# Residue replacements in a nanobody against a DUF2750 protein

The target is a DUF2750 domain-containing protein from Pseudomonadota. The site combines helices near both ends of the chain shown with neighbouring strand and loop residues.

Target sequence: MSDEELLEYFMYRIVEMDEVWGLKESRQWIMRVVDGHETLPVWPYRRYADEAAVGEWENMIGVAETLDFFMHQVLHKLSAQGVLVEIMPRKAAAGCLISPQRLFNFLEGMRDSRDFVLDD

Starting nanobody: EVQLVESGGGLVQPGRSLTLSCAASGFIGIFSPTGWYRQAPGKQRELVAAIAFDKTNLIDSVRGRFTISRDNAKNSIYLQMNSLRPEDTALYYCAREKVSLITDSEYMYWGQGTQVTVSS

Computed backbone of the complex, before any changes:
């Protein structure tokens, strides 16, 4: 599954479920470094987050936020901190990296809140 | 990297129809605007139709005559051209806007074009 396919799957699922899952340790979001970028890993279902809670993330706790809170609070904060979102890391594969602002704009576009423009 | 291959052009009489196809070498998701441009001799290339997030945009001169559609399973988009007129004569290009997931950058990928000639 390509990065774009993974991202599209994730976006549809979080809009459908109104939940975005991450992992926490001691009430702090777990972050990591991927390819030199600080990232926040996220999943569309609890099961995927639980399956990822192995190795260094063993004993981390799955926590969900609503889509609206994720878009307007979490993504805004990550953008200010220069932190990327890591979409659906799996046991054998890193997730898709995306900037918080790009993800916000895609989610707004998907929710039919915006017209799109091709370059004239 | 991404390759776009147009087909379906030809010489037709006014009032006839053609279907243009654009096959992509890779996944075309809903968030990357994809569409058709045309360039007549001595004129600037102009947008004809585009699709993103299942929303479409067509220029006024073709509205009601042309339809754009996408088949995600085939990584293809189509332009149905009905009631063709001599002024529709042009080289038609498939184009895709590729955006970086991490930065603000984007750029257009273009096919080689397929000629549509509408003449008595």
């Amino acid at each position: 599954m390509s990065d774009e396919e993974l991202l599209e799957y994730f976006m549809y699922r979080i809009v459908e479920m109104d939940e975005v899952w991450g992992l926490k340790e001691s009430r702090q979001w777990i972050m990591r470094v991927v390819d030199g970028h600080e990232t926040l890993p996220v999943w569309p279902y609890r099961r995927y987050a639980d399956e990822a809670a192995v190795g260094e993330w063993e004993n981390m706790i799955g926590v969900a936020e609503t889509l609206d809170f994720f878009m307007h609070q979490v993504l805004h904060k990550l953008s200010a901190q220069g932190v990327l979102v890591e979409i659906m890391p799996r046991k054998a594969a890193a997730g898709c990296l995306i900037s918080p602002q790009r993800l916000f704009n895609f989610l707004e576009g998907m929710r039919d809140s915006r017209d799109f423009v091709l370059d004239d | 990297e991404v390759q776009l291959v147009e087909s379906g052009g030809g010489l037709v009489q006014p009032g006839r129809s053609l279907t243009l196809s654009c096959a992509a070498s890779g996944f075309i998701g809903i968030f990357s605007p994809t569409g058709w441009y045309r360039q007549a001799p001595g004129k600037q290339r102009e947008l004809v139709a585009a699709i993103a997030f299942d929303k479409t945009n067509l220029i006024d001169s073709v509205r009601g005559r042309f339809t754009i559609s996408r088949d995600n399973a085939k990584n293809s988009i189509y332009l149905q051209m009905n009631s063709l007129r001599p002024e529709d004569t042009a080289l038609y290009y498939c184009a895709r806007e590729k955006v970086s997931l991490i930065t603000d950058s984007e750029y257009m990928y273009w096919g080689q074009g397929t000629q549509v000639t509408v003449s008595s």

All structures and binding effects here are computed, and none is measured. Each round modifies the parent sequence, meaning the best design so far, and only improvements are carried forward. Target residues are labelled as such; all others belong to the nanobody.

## Round 1: isoleucine 51 to tyrosine, isoleucine 102 to phenylalanine

Ile51 in CDR2 grazes target Phe116, while Ile102 in CDR3 rests on target Leu84 and Leu97. The pair is predicted to impair binding. Phe102 keeps both leucine contacts and Tyr51 finds no steady partner. Val99 and Ser105 lose their contacts with target Arg102, suggesting a disturbed CDR3.

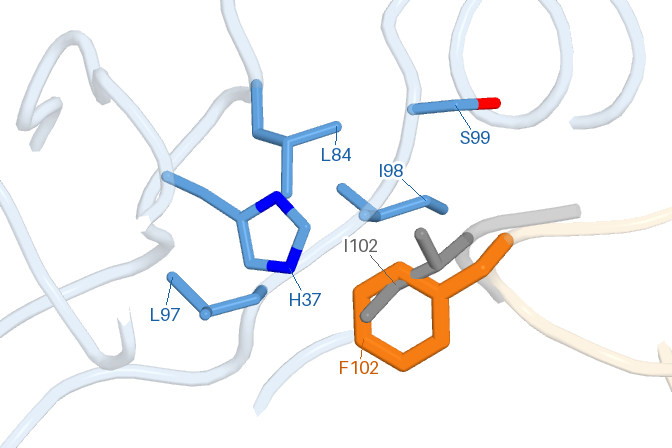
Isoleucine 102 (gray) to phenylalanine (orange), with target residues including Leu84 and Leu97 in blue. Throughout, dashed lines are the polar contacts of just the one model drawn; the description keeps to bonds found in a majority of the models.

## Round 2: leucine 101 to glutamate

Leu101 in CDR3 sits among target Leu7, Ile98 and Phe106, and its backbone hydrogen-bonds to that of target Ser99. Glutamate is predicted to destabilize the complex greatly. No reliable binding geometry emerges, probably because burying a charge among nonpolar side chains is costly.

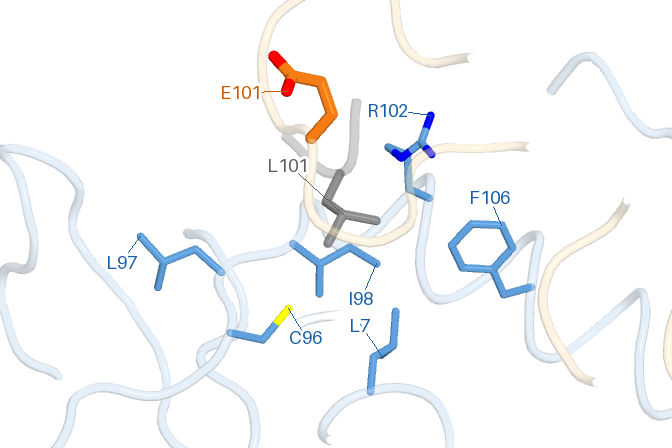
Leucine 101 to glutamate, near target Leu7, Ile98 and Phe106.

## Round 3: glutamate 106 to glutamine

Glu106 in CDR3 only brushes target Arg102. The replacement is predicted to be neutral, so the parent sequence stays. Gln106 hydrogen-bonds to target Asp119 and Met108 reaches target Leu118, while Phe31 leaves target Met11. These changes may cancel.

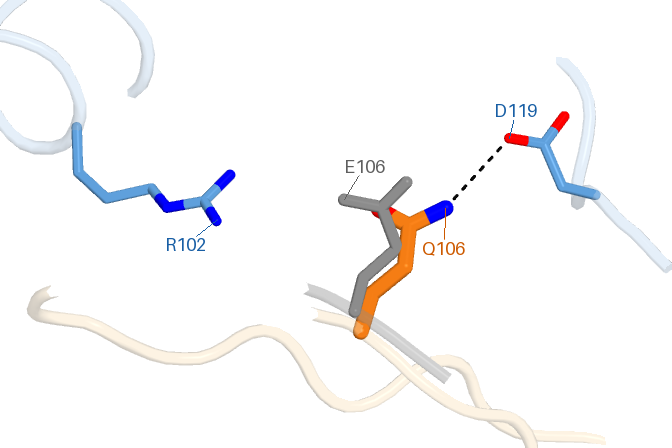
Glutamate 106 to glutamine, with target Arg102 and Asp119.

## Round 4: leucine 101 to tyrosine

Leu101 occupies the patch formed by target Leu7, Ile98 and Phe106. Tyrosine is expected to hurt badly, and the nanobody cannot be placed with confidence. Its rigid ring and polar hydroxyl may suit this patch poorly.

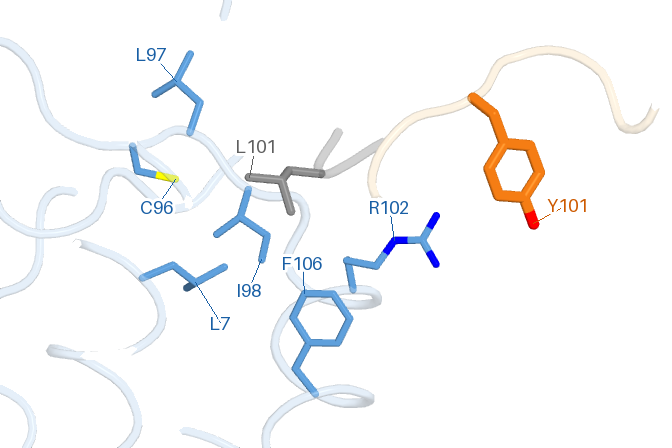
Leucine 101 to tyrosine, overlaid on the parent pose near target Leu7, Ile98 and Phe106.

## Round 5: isoleucine 30 to tryptophan, leucine 101 to tryptophan

Ile30 in CDR1 touches target Glu8 and Tyr12, with a backbone hydrogen bond to the former; Leu101 fills its nonpolar patch. Together the replacements are predicted to be deleterious. Trp101 keeps the leucine's contacts and adds target Asp3, Glu4 and Cys96, but Trp30 merely skims target Glu8, and Ile102 loses target Leu97. The patch apparently accommodates a large, mostly nonpolar ring, though either replacement could cause the decline.

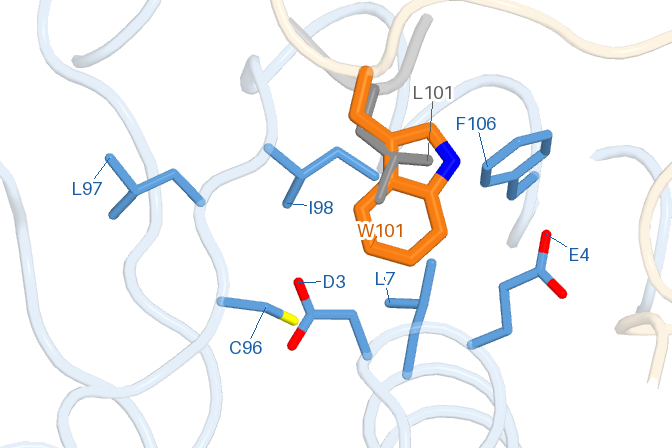
Leucine 101 to tryptophan, with target Asp3, Glu4, Leu7, Cys96, Ile98 and Phe106.

## Round 6: alanine 50 to valine, tyrosine 107 to threonine

Ala50 in CDR2 lies against target Phe116 and Leu118; Tyr107 in CDR3 has no lasting target contact. This pair is predicted to improve binding, and both enter the parent sequence. Val50 retains only target Leu118, which Leu47 now also touches, and Asn57 meets target Val117. Better packing along the target's C-terminal stretch may explain the gain, but neither replacement is tested alone.

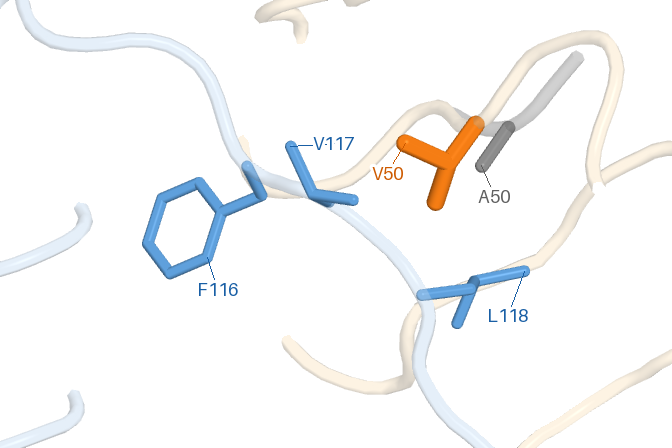
Alanine 50 to valine, beside target Phe116, Val117 and Leu118.

## Round 7: glycine 35 to arginine, isoleucine 102 to glutamine

Gly35 in CDR1 makes no regular target contact, whereas Ile102 covers target Leu84 and Leu97. The combination is predicted to impair binding severely, leaving the docking uncertain. Arginine may crowd the space around position 35, glutamine may be too polar for the leucines, or both.

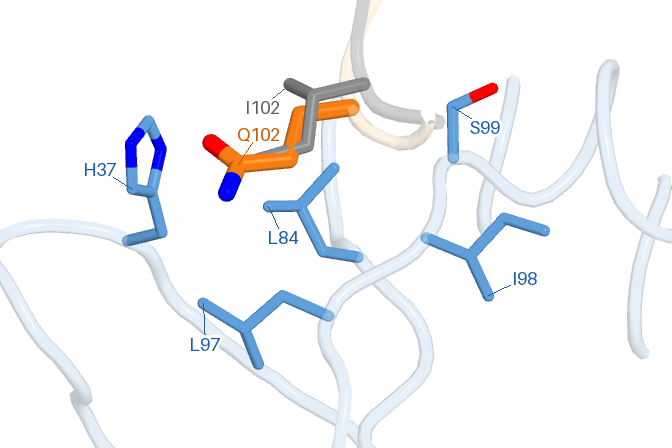
Isoleucine 102 to glutamine, near target Leu84 and Leu97.

## Round 8: glycine 29 to lysine, phenylalanine 53 to aspartate

Gly29 in CDR1 lightly touches target Glu4 and Glu8. Phe53 in CDR2 lies across target Phe106, Gly109 and Met110. These replacements are predicted to be strongly deleterious, with no dependable pose. Putting a carboxylate on a nonpolar helix face is a plausible cause, though losing glycine's flexibility could contribute.

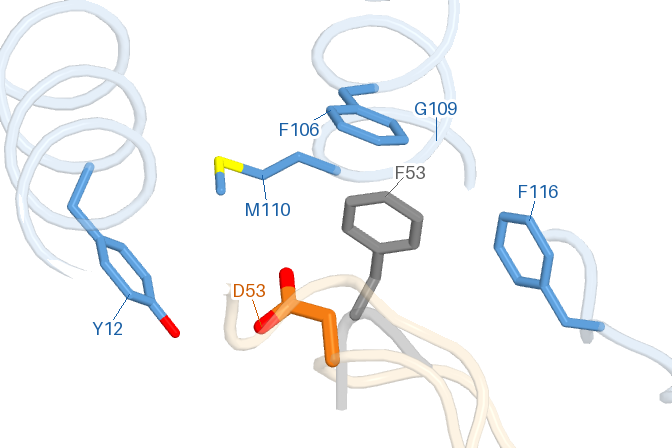
Phenylalanine 53 to aspartate, overlaid on the parent pose near target Phe106, Gly109 and Met110.

## Round 9: asparagine 57 to threonine, isoleucine 102 to glutamate

Asn57 in CDR2 contacts target Asp115 and Val117, and Ile102 contacts target Leu84 and Leu97. Changing both is expected to hurt considerably. The nanobody shifts, Thr57 disengages, and Leu47 and Val50 lose target Leu118. Glu102 still lies on the leucines, where its charge is probably unfavorable.

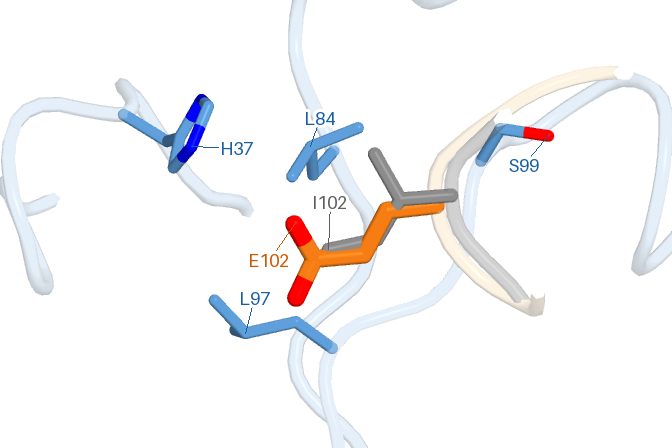
Isoleucine 102 to glutamate, with target His37, Leu84 and Leu97.

## Round 10: glycine 29 to leucine, lysine 55 to tyrosine

Gly29 grazes target Glu4 and Glu8. Lys55 in CDR2 hydrogen-bonds to the backbone of target Gly109 and Asp112 and touches target Ser113. The pair is predicted to destabilize the complex sharply, and no trustworthy arrangement results. Tyrosine may be a poor substitute for lysine's amino group at this helix end, or position 29 may need glycine.

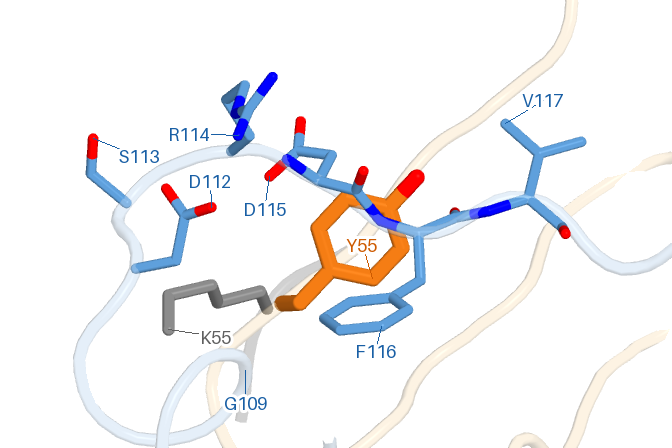
Lysine 55 to tyrosine, overlaid on the parent pose near target Gly109, Asp112 and Ser113.

## Round 11: isoleucine 102 to leucine, aspartate 104 to glutamate

Ile102 rests on target Leu84 and Leu97, while Asp104 in CDR3 just reaches target Arg102. The replacements are predicted to impair binding. Leu102 trades target Leu84 for target Ile98, Glu104 stays peripheral, and Asn57 loses target Val117. Isoleucine's particular branching may matter, although its effect is not isolated.

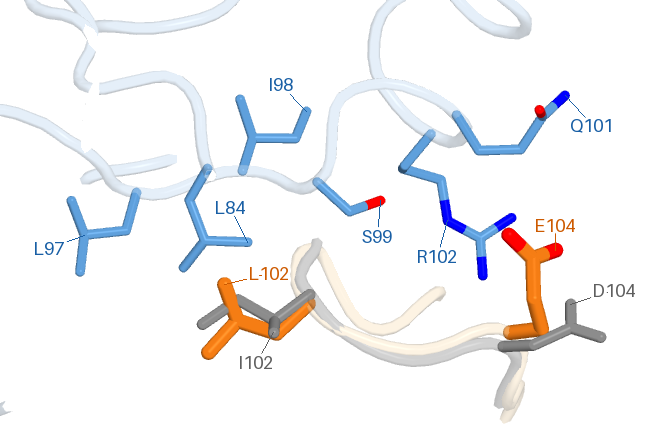
Isoleucine 102 to leucine and aspartate 104 to glutamate, with target Leu84, Leu97, Ile98 and Arg102.

## Round 12: serine 100 to aspartate

Ser100 in CDR3 hydrogen-bonds through its backbone to target Arg102. Aspartate is predicted to be deleterious in this parent sequence. Asp104 gains a salt bridge to that arginine, but the backbone bonds from positions 100 and 103 disappear. Val99 also loses target Phe106, and Leu47 loses target Leu118. The new ion pair apparently fails to compensate here.

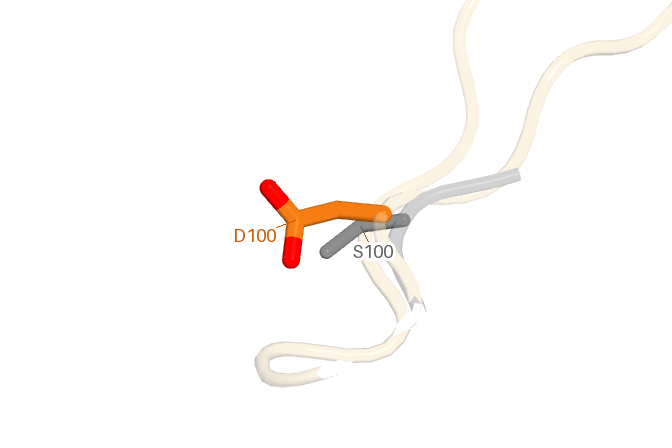
Serine 100 to aspartate, with no target residue close enough to draw.

## Round 13: threonine 34 to serine

Thr34 in CDR1 has no steady target partner. Serine is expected to hurt. Ser34 brushes target Leu118, Leu47 and Asn57 lose their contacts with target Leu118 and Val117, and Lys98 replaces Arg96 in the salt bridge to target Glu4. Threonine's methyl group may help support the loops from within.

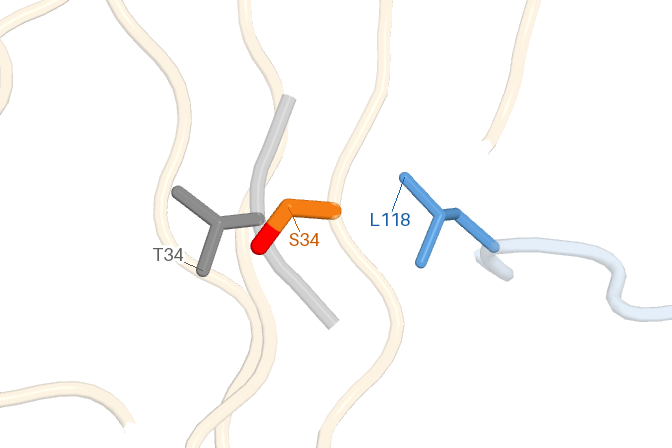
Threonine 34 to serine, near target Leu118.

## Round 14: phenylalanine 31 to leucine, arginine 96 to tyrosine

Phe31 in CDR1 contacts target Glu4, Leu7, Met11 and Phe106; Arg96 in CDR3 pairs with target Glu4. Replacing both is predicted to destabilize the complex. Leu31 keeps most of the ring's partners and adds target Glu8, but neither new residue engages target Glu4. The lost salt bridge and smaller side chain could each contribute.

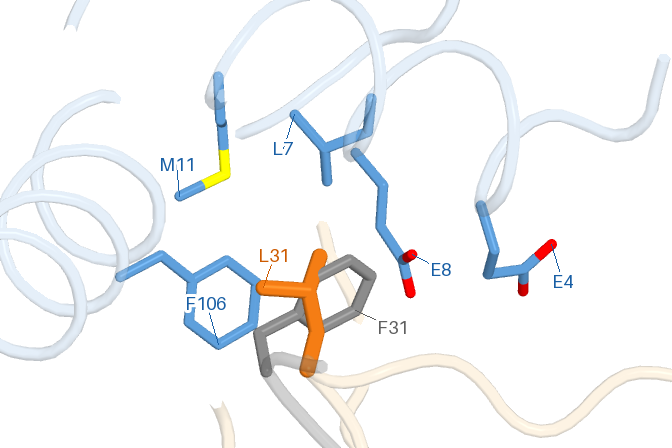
Phenylalanine 31 to leucine, with target Glu4, Leu7, Glu8, Met11 and Phe106.

## Round 15: phenylalanine 27 to tyrosine, phenylalanine 53 to valine

Phe27 in CDR1 lies along target Glu4, Glu5 and Glu8, and Phe53 covers target Phe106, Gly109 and Met110. The pair is predicted to impair binding greatly. Tyr27 hydrogen-bonds to target Glu8, but Val53 misses target Gly109, and the nanobody moves, losing packing against target Tyr12 and Leu118. Glycine leaves a flat spot on a helix, which a ring probably covers better than valine, though Tyr27 may share the blame.

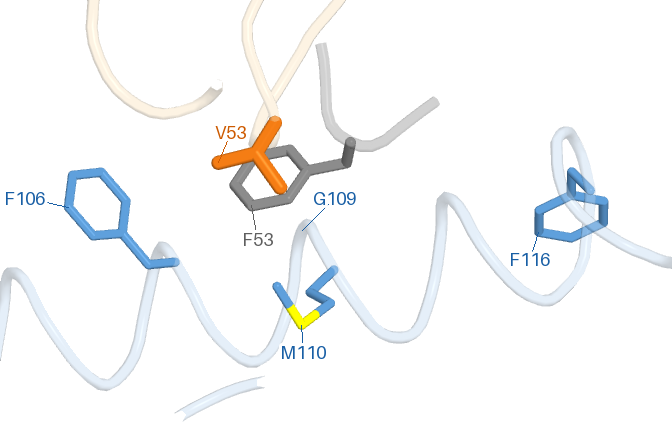
Phenylalanine 53 to valine, near target Phe106, Gly109 and Met110.

## Round 16: threonine 34 to valine, serine 100 to aspartate

Thr34 lacks a regular target contact, and the Ser100 backbone bonds to target Arg102. This combination is predicted to be beneficial, and both replacements join the parent sequence. Neither new residue steadily touches the target. Asp104 pairs with target Arg102 and Phe31 gains target Glu8, while Ile30, Asn57 and Val99 lose target Tyr12, Val117 and Phe106, respectively.

Round 12 differs only at position 34, so Val34 accounts for the reversal. The contacts do not clearly explain it; valine may pack better inside the nanobody, keeping the branch that serine lacks while shedding the hydroxyl.

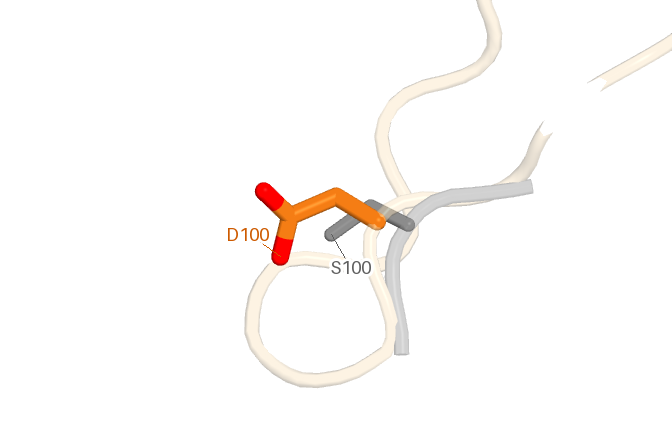
Serine 100 to aspartate, with no target residue near enough to show.

## Round 17: valine 99 to proline

Val99 in CDR3 now leans on target Arg102. Proline is predicted to stabilize the complex and is carried forward. Pro99 meets target Phe106, and the backbones of Asp100, Thr103 and Ser105 hydrogen-bond to target Arg102, replacing the Asp104 salt bridge. Proline's restricted backbone probably favors a loop shape that cradles the arginine.

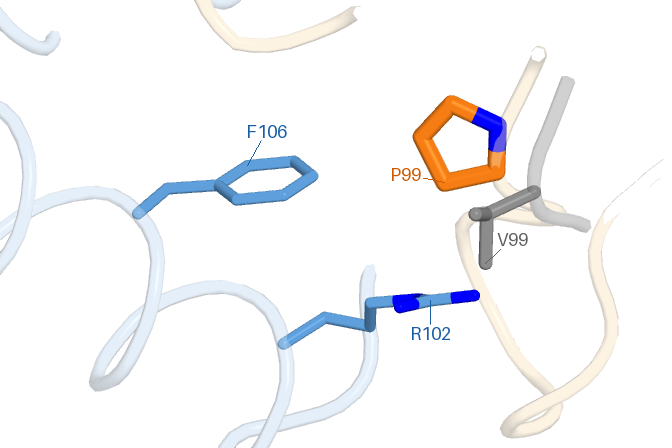
Valine 99 to proline, with target Arg102 and Phe106.

## Round 18: aspartate 100 to lysine, leucine 101 to arginine

The Asp100 backbone bonds to target Arg102, and Leu101 nestles against target Leu7, Ile98 and Phe106. These replacements are expected to hurt severely, and no convincing placement is found. As in round 2, charge in the nonpolar patch is a likely cause; both new side chains may also repel target Arg102.

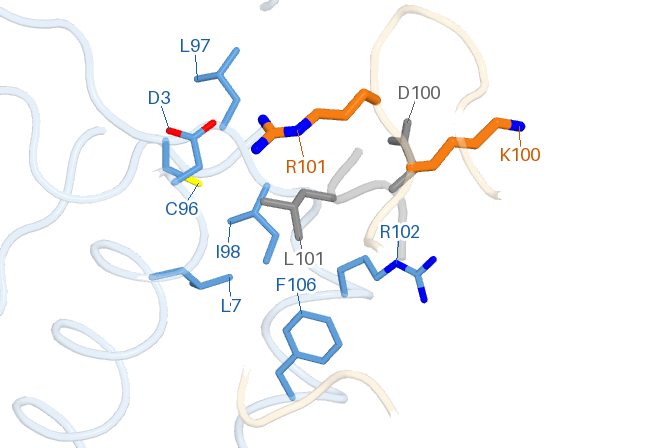
Aspartate 100 to lysine and leucine 101 to arginine, overlaid on the parent pose near target Leu7, Ile98, Arg102 and Phe106.

## Round 19: isoleucine 28 to asparagine

Ile28 in CDR1 makes only glancing contact with target Glu4. Asparagine is predicted to be highly deleterious. Asn28 has no steady target partner, and Phe31 regains target Met11. These contacts do not explain so large an effect; isoleucine may support the shape of CDR1.

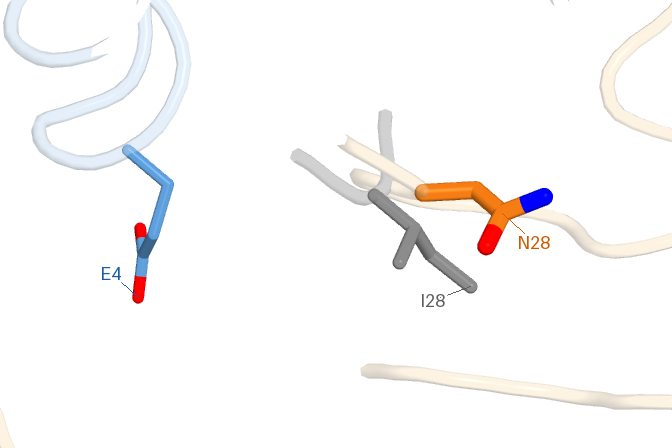
Isoleucine 28 to asparagine, near target Glu4.

## The best design and what this target wants

The best design comes from round 17 and carries threonine 34 to valine, alanine 50 to valine, valine 99 to proline, serine 100 to aspartate and tyrosine 107 to threonine. Together these are predicted to improve binding greatly over the start, with a confidently modelled interface.

Final nanobody: EVQLVESGGGLVQPGRSLTLSCAASGFIGIFSPVGWYRQAPGKQRELVAVIAFDKTNLIDSVRGRFTISRDNAKNSIYLQMNSLRPEDTALYYCAREKPDLITDSETMYWGQGTQVTVSS

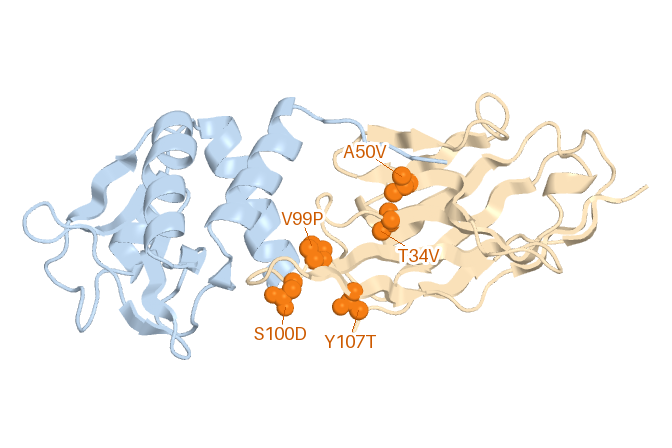
The final complex, with the target pale blue, the nanobody pale orange and side chains that differ from the start as orange spheres.

The predictions favor a nonpolar centre: leucine at 101 against target Leu7, Ile98 and Phe106, isoleucine at 102 on target Leu84 and Leu97, and phenylalanine at 53 across target Phe106, Gly109 and Met110. The evidence is cleanest for Leu101, since the other two change only in pairs.

Around that centre, they favor Phe27, Ile30 and Phe31 along the target's first helix, Arg96 paired with target Glu4, and Lys55 beside target Ser113. Target Arg102 is held by CDR3 backbone hydrogen bonds and a salt bridge from Glu106. Pro99, Val34 and Ile28 appear to help by shaping the loops.

The predictions argue against charge or tyrosine at 101 and, less directly, against polar residues at 102, smaller or charged residues at 53, and bulky ones at 29. They also disfavor asparagine at 28 and serine at 34, so a position with little target contact is not necessarily free to change.